# Design review: a nanobody against a Synergistaceae DUF1893 protein

Target, a DUF1893 domain-containing protein from a Synergistaceae bacterium: MMVKDELTVPNDVIQRARSIIAAGEAGCILIKDGHITDIEKGRGLSPLMGLYRKKGNKLEGAFVVDKVVGKAAAMLCVCAGAKGVFAELISLPAAEYLKDRRIPRSWAELSVNIKNRQGDGICPMESSVLDEEDPQAGLKKICDTLEKIKKLETIKEL

Starting nanobody: QVQLVESGGGLVQAGDSLRLSCAASGRTSSNYLEGWFRQALGKEREFVAVINSSGSSTYYTDSVKGRFTISRDNAKNTVYLQMNSLKPEDTAVYYCARQEPGRRPGTDVVDIFDYWGQGTQVTVSS

Here is the predicted structure of the unmutated complex.
């Protein structure tokens, strides 16, 4: 099973990025022009959002290798102009969203939904965008949800 | 080994409802996906709906959201597709499929499914 001819990322570079993530050394890796250009630590959506917000939007034109890709991450990739995605775990909404936007994607494992921390429901980030199709509206919901999560975590630490 | 048998297809008029059933034989782990796909004449097989083994998670392709409902009865080892407000463009052979636990690399949702039924024809006349 191969990506289309339009995607020129060598498989060995993708596998190397996967090994780095599997070793716990990154949460997200960018590949441009067949080379790893960025290695970001962190969990959830943080590494991807950081790369988007950095000077010059590093996601534009990049092939993204990430551990977990839900619909929120997929929408961010579309907003940012990413050229492709590999995910160790992808959600069905994410896979279909990227397909509909003609962004090549592949995965090691697919799940129906991304679960929350407790494992008993849908991840709040995923829930916030499940019914949203517009990438820019999705980005706003993502940002709003990240702020809510940060506020809740601050309260718990008190 | 899992075997899947679809039933409930037929010829109906636009606006009608149908319920498809997928009976599975053979028991597997508690951590599998089941779904419905369809293939219209001259087109590739496409995803319709999926449900996990507990029934707690479902997902639908956009063209059927609000009209189709996937459900399961684990006592009967059966998955259902309730199809309401049928349209001529829903005409297709409908396939039930099951993905067994394990890593399933892929680039298309169709590719992750291990077992397939023989299909049941649904024809919606205008």
């Amino acid at each position: 099973m191969m990506v289309k001819d339009e995607l020129t990322v060598p498989n060995d570079v993708i596998q190397r990025a996967r090994s780095i993530i599997a070793a716990g050394e990154a949460g997200c890796i960018l590949i441009k022009d067949g080379h790893i250009t960025d290695i970001e630590k962190g969990r959830g959506l943080s590494p991807l959002m950081g790369l988007y917000r950095k000077k010059g939007n590093k996601l534009e034109g990049a092939f993204v290798v990430d551990k977990v890709v839900g619909k929120a991450a997929a929408m961010l990739c579309v907003c940012a102009g990413a050229k492709g995605v590999f995910a160790e775990l992808i959600s069905l909404p994410a896979a279909e969203y990227l397909k509909d936007r003609r962004i090549p994607r592949s995965w090691a494992e697919l799940s129906v939904n991304i679960k929350n921390r407790q494992g008993d429901g849908i991840c709040p980030m995923e829930s916030s965008v499940l019914d949203e199709e517009d990438p820019q509206a999705g980005l706003k919901k993502i940002c709003d949800t990240l702020e809510k999560i940060k506020k809740l975590e601050t309260i718990k630490e008190l | 080994q899992v075997q899947l048998v679809e039933s409930g297809g037929g010829l109906v008029q636009a606006g009608d409802s149908l319920r498809l059933s997928c009976a599975a034989s053979g028991r597997t782990s508690s951590n599998y996906l089941e779904g419905w796909f369809r293939q219209a004449l001259g087109k590739e097989r496409e995803f319709v709906a999926v449900i996990n083994s507990s029934g707690s998670s479902t997902y639908y392709t956009d063209s059927v959201k609000g009209r189709f409902t996937i459900s399961r009865d684990n006592a009967k080892n059966t998955v259902y597709l309730q199809m309401n407000s049928l349209k001529p463009e829903d005409t297709a052979v409908y396939y039930c499929a099951r993905q067994e636990p394990g890593r399933r690399p892929g680039t298309d949702v169709v590719d992750i499914f291990d077992y397939w039924g023989q299909g049941t024809q649904v024809t919606v006349s205008s």

The site includes target Leu92 and Pro93 on a helix, and a stretch of strand and loop from target Arg105 to Val112. The nanobody's CDR2 lies against the helix and target Val112, while CDR3 makes backbone hydrogen bonds around target Trp107. Numbering is sequential along each chain and follows no antibody scheme.

All structures and binding effects here are computed, not measured. Each variant is made from, and compared with, the best nanobody so far, called the template.

## CDR2 and the CDR3 backbone pairing

Tyr59Trp/Gly106Glu gives a large predicted loss. In the template, Tyr59 rests on target Leu92 and Pro93, and Gly106 pairs its backbone with target Trp107. The variant has no reliable pose, perhaps because one or both sites lack room for a larger residue.

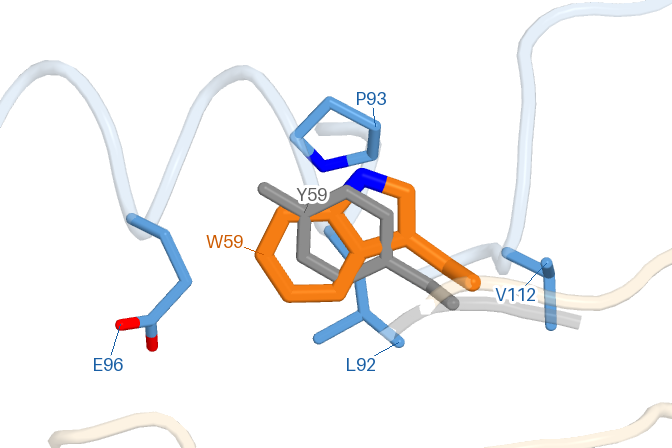
Tyr59Trp beside target Leu92 and Pro93, with the old side chain gray, the new one orange and target residues blue. Only one of the repeated predictions is pictured each time, with dashes for its possible hydrogen bonds; the text goes by what most predictions agree on, which may be fewer bonds.

Val50Trp/Thr107Gln weakens predicted binding. Binder Val50 sits against target Leu92 and Val112, while binder Thr107 lies on target Ser106 and makes a backbone hydrogen bond with target Arg105. An indole may crowd position 50, though the new placement is uncertain.

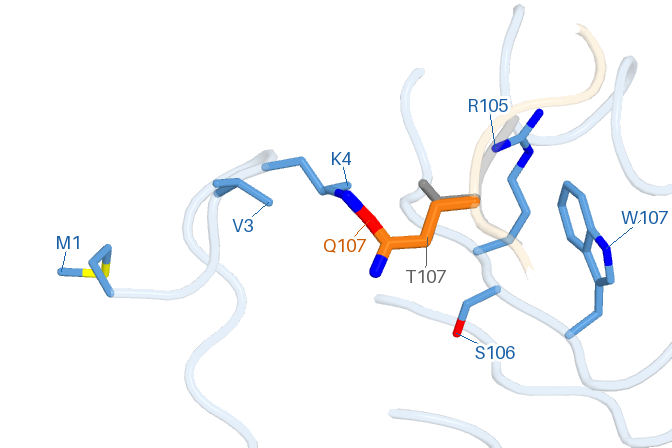
Thr107Gln with target Arg105, Ser106 and Trp107.

Ser57Arg/Arg103Gln ranks far lower. It replaces a small residue touching target Val112 and removes an arginine that forms a salt bridge with target Glu88, despite lying near the like-charged target Arg18. Without a dependable pose, the two effects cannot be separated.

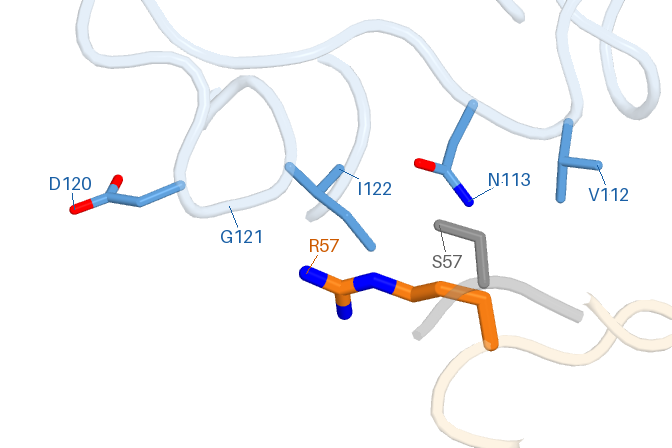
Ser57Arg near target Val112 and Asn113.

## Around target Val112 and Ala108

Leu33Tyr/Arg103Lys/Asp111Tyr is expected to reduce affinity. Binder Leu33 contacts target Val112, whereas binder Asp111 has no steady partner. Lysine preserves the charge at 103, so the added rings are plausible causes, but the modelled complex is too uncertain to tell.

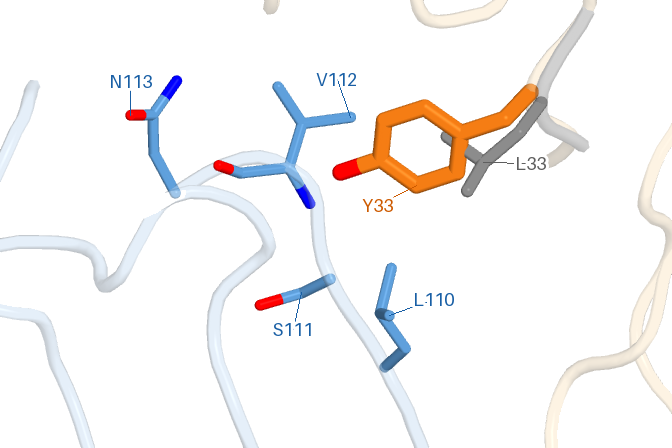
Leu33Tyr laid onto the template's pose, near target Leu110 and Val112.

With Val50Phe/Thr107Glu/Asp111Tyr, predicted binding is much weaker. An aromatic ring again replaces the compact valine against target Leu92, and an acid replaces the threonine on target Ser106. No convincing pose emerges to show which matters.

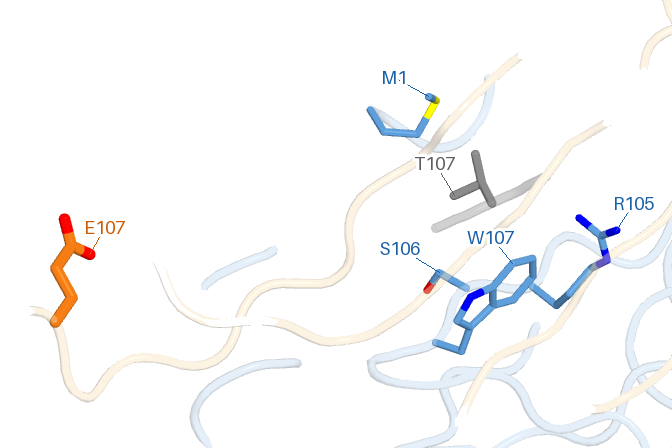
Thr107Glu laid onto the template's pose, beside target Arg105 and Ser106.

Ser57Lys/Pro105Tyr brings a large predicted loss. Binder Ser57 touches target Val112, and binder Pro105 only grazes target Trp107 and Ala108. Both replacements are considerably larger and may fit poorly, although the variant cannot be placed reliably.

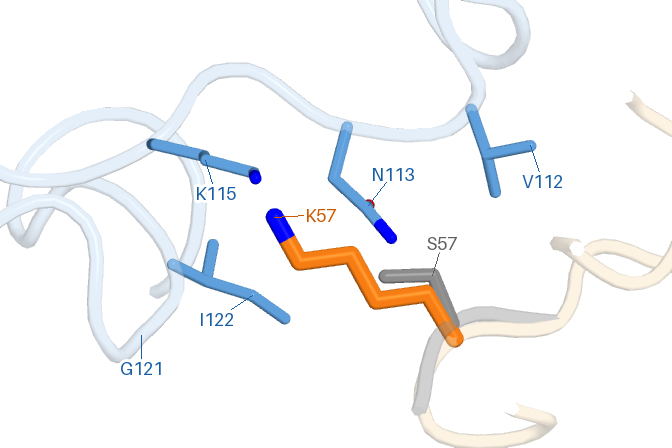
Ser57Lys laid onto the template's pose, near target Val112 and Lys115.

Val50Tyr/Arg104Phe sharply reduces predicted binding. Binder Arg104 makes backbone hydrogen bonds with target Trp107 and Ala108, and their fate is unclear because the new pose is doubtful. Crowding at binder position 50 is again possible.

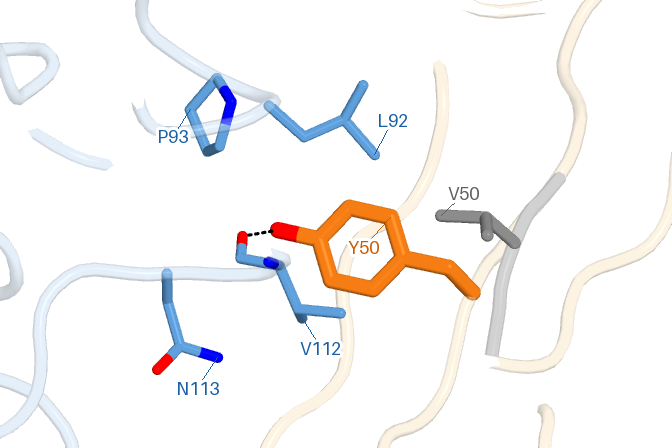
Val50Tyr with target Leu92, Pro93 and Val112.

## CDR3 side chains over target Phe86, Trp107 and Leu110

Gln99Leu/Ile112Met improves predicted binding and becomes the template. Binder Gln99 has no steady contact, whereas leucine brushes target Leu110. Methionine, like isoleucine, lies against target Trp107 and Leu110. A better nonpolar fit may explain the gain, which comes even as binder Arg103 loses its salt bridge.

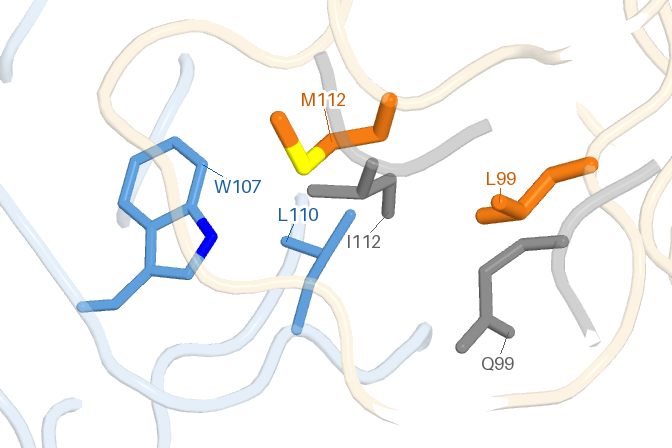
Gln99Leu/Ile112Met with target Trp107 and Leu110.

Arg103Asn/Pro105Leu/Asp108Asn gives a predicted gain and is carried forward. Where proline contacts target Ala108, leucine also reaches target Phe86 and Trp107. Binder Asn103 removes a positive charge near target Arg18. Binder Asn108 gives up a salt bridge with target Lys99 but removes a negative charge near target Glu96. Wider packing and less repulsion could both contribute.

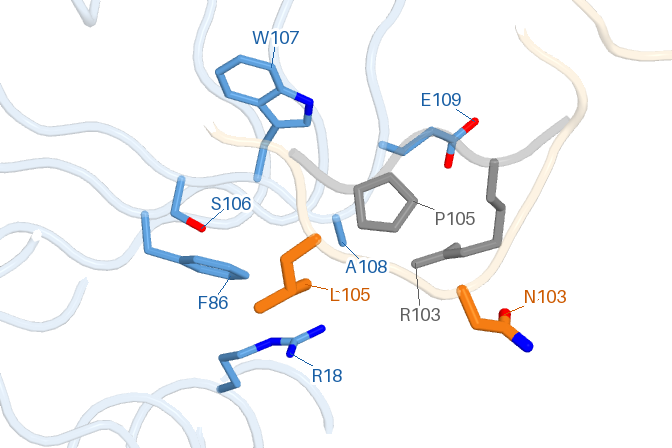
Arg103Asn/Pro105Leu with target Arg18, Phe86, Trp107 and Ala108.

Predicted binding is far weaker for Leu105Gln/Thr107Asp. Glutamine makes a backbone hydrogen bond with target Ala108 but loses leucine's packing, while aspartate keeps threonine's contacts. This suggests that nonpolar contact at binder position 105 matters, though the added charge may also cost something.

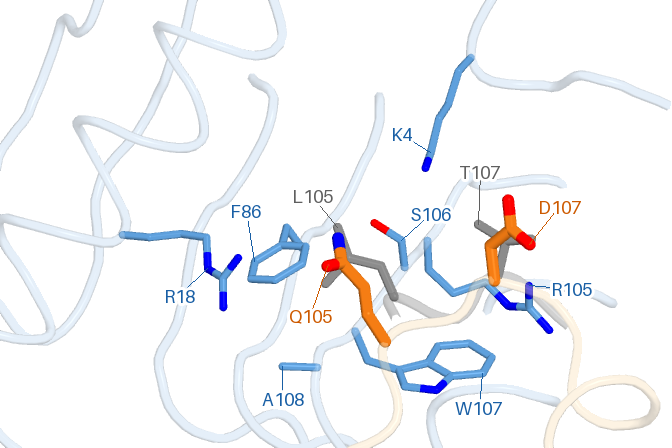
Leu105Gln/Thr107Asp with target Phe86, Ser106 and Ala108.

## CDR2 between the helix and target Lys115

Ser29Phe/Gly55Asp leaves predicted binding essentially unchanged, and the template stays. Binder position 29 has no steady contact in either form. Binder Asp55 gains a salt bridge with target Lys115, possibly offset by the cost of desolvating the charges or by binder Phe47 losing contact with target Leu92.

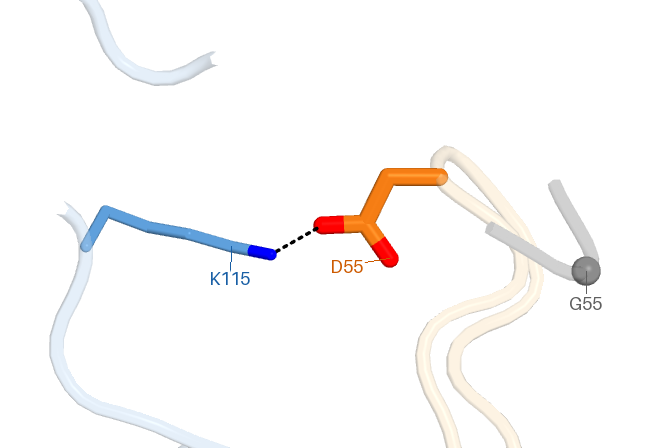
Gly55Asp near target Lys115, with the template laid onto the variant's pose.

Val50Leu/Tyr59Ile ranks far lower. Both original residues lie against target Leu92, and the variant has no trustworthy pose. Since the replacements are hydrophobic, this patch seems to need a particular shape as well.

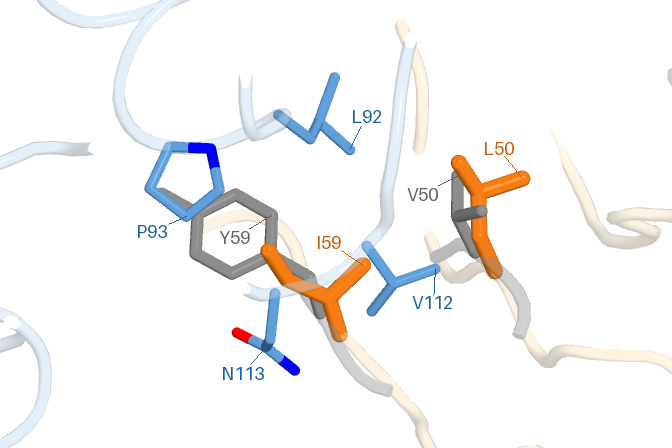
Val50Leu/Tyr59Ile with target Leu92 and Pro93.

Ser57Val/Tyr59Phe is expected to reduce affinity greatly. Packing against target Leu92, Pro93 and Val112 survives, but the hydrogen bond that this template's Ser57 makes to target Lys115 disappears, and binder Leu33 leaves target Leu110. Each mutation removes a hydroxyl, and either could matter.

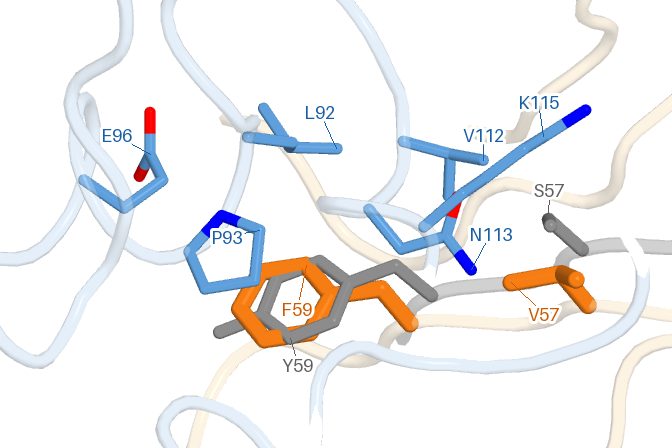
Ser57Val/Tyr59Phe with target Leu92, Pro93, Val112 and Lys115.

## CDR3 and CDR1 along the target strands

Arg104Phe/Gly106Leu/Val109Lys produces a large predicted loss. In the template, Arg104 only skims target Ala108, Gly106 pairs with target Trp107, and Val109 contacts target Leu110. The new pose is unresolved, but a side chain at 106 could disturb the pairing, and lysine could bring charge onto a nonpolar surface.

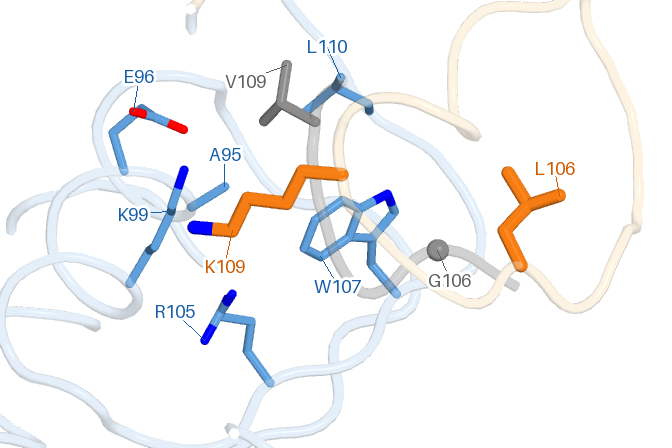
Gly106Leu/Val109Lys laid onto the template's pose, near target Trp107 and Leu110.

For Tyr59Asn/Leu105Trp/Met112Tyr, predicted binding is greatly reduced. The pose shifts, and asparagine loses tyrosine's packing on the helix. Tryptophan contacts target Phe86 and Ser106 but gives up target Trp107 and Ala108. Binder Tyr112 reaches target Leu110 as well as Trp107, so the other mutations look more likely to be responsible.

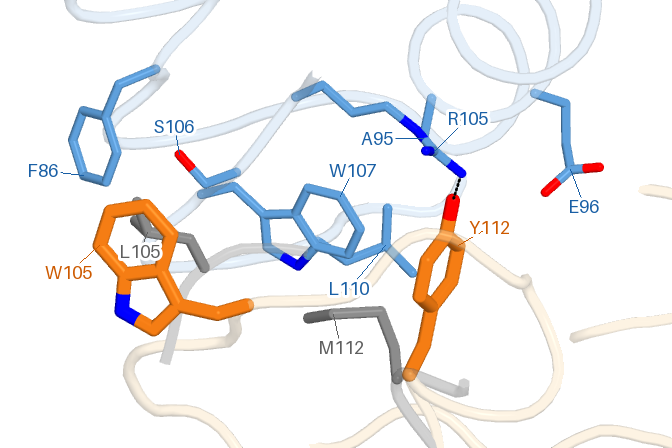
Leu105Trp/Met112Tyr with target Phe86, Trp107 and Leu110, the template laid onto the variant's pose.

Leu33Phe/Ile51Arg/Leu105Asp ranks much lower. Phenylalanine adds contact with target Ser111, and binder position 51 stays marginal to target Val112. Aspartate loses leucine's packing on target Phe86, Trp107 and Ala108. That is a likely cause, although arginine might also disturb the nanobody's own fold.

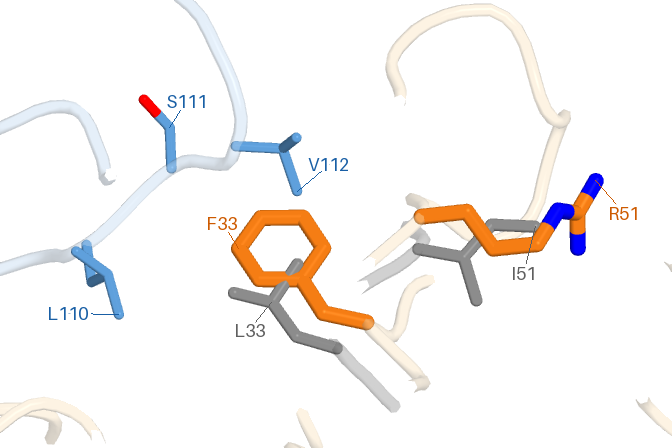
Leu33Phe/Ile51Arg with target Leu110, Ser111 and Val112.

Thr107Gln/Met112Phe strengthens predicted binding and becomes the template. Glutamine keeps threonine's contacts. Phenylalanine spans target Trp107 and Leu110, where methionine in the preceding template engages only the tryptophan. Binder Leu33 also gains target Ser111, and binder Val109 gains target Trp107. The contacts point to the ring, but no variant isolates it.

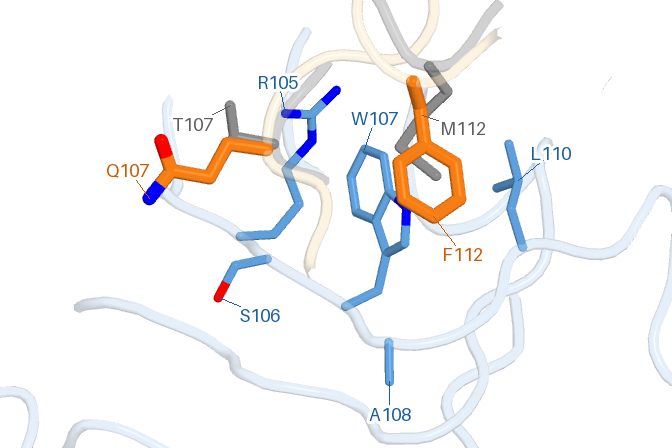
Thr107Gln/Met112Phe with target Ser106, Trp107 and Leu110.

Gln107Thr/Asn108Gly/Phe112Ala reduces predicted binding. Contacts at binder positions 107 and 108 are unchanged, but alanine scarcely reaches target Trp107 and loses target Leu110. This supports a role for a large nonpolar side chain at binder position 112.

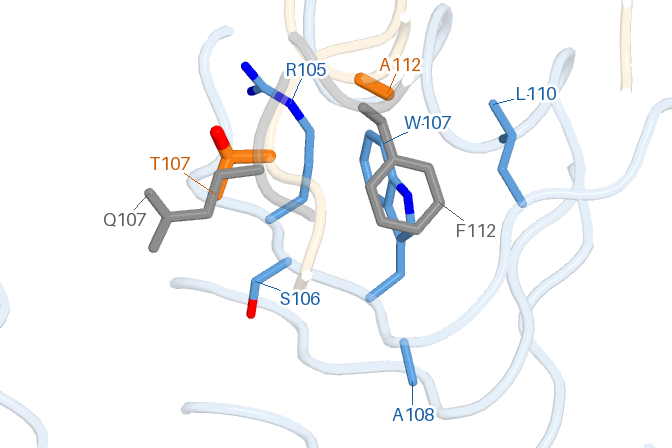
Gln107Thr/Phe112Ala with target Ser106, Trp107 and Leu110.

## The whole interface

The best design carries Gln99Leu/Arg103Asn/Pro105Leu/Thr107Gln/Asp108Asn/Ile112Phe. Its predicted binding is far stronger than the starting nanobody's, and its interface is modelled with confidence.

Final sequence: QVQLVESGGGLVQAGDSLRLSCAASGRTSSNYLEGWFRQALGKEREFVAVINSSGSSTYYTDSVKGRFTISRDNAKNTVYLQMNSLKPEDTAVYYCARLEPGNRLGQNVVDFFDYWGQGTQVTVSS

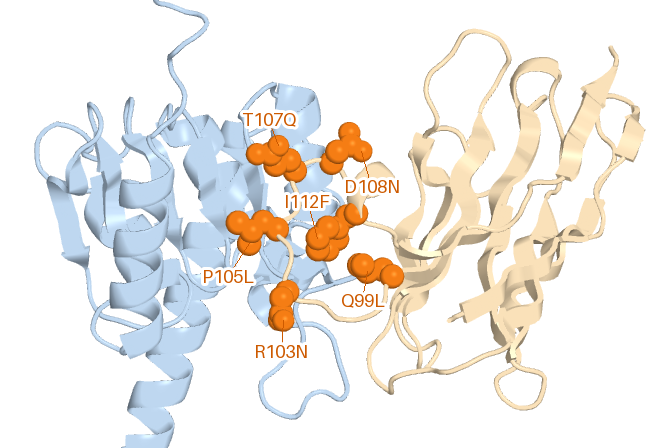
The final complex, with the target pale blue, the binder pale orange and side chains that differ from the start as orange spheres.

The predictions favor a CDR3 that combines backbone hydrogen bonding with well-fitted nonpolar side chains. Binder Gly106 and Gln107 supply the bonds to target Trp107 and Arg105. Leucine at binder position 105 covers target Phe86 and Ala108, and phenylalanine at 112 covers target Trp107 and Leu110, supported by binder Leu33, Leu99 and Val109. Neutral residues are compatible with binder positions 103 and 108, and an extra salt bridge from 55 shows no clear benefit.

In CDR2, the predictions favor compact Val50 and aromatic Tyr59 against the helix at target Leu92. Small polar residues suit the adjoining edge, where binder Ser56 hydrogen bonds to target Lys115 and binder Ser57 touches target Val112.

They disfavor variants that enlarge binder Val50 or Gly106, replace Ser57 or Tyr59, or place a ring at 33, an acid at 107, lysine at 109 or alanine at 112. The same holds for polar or bulky aromatic residues at binder position 105. Every variant combines mutations, so each of these preferences remains an inference.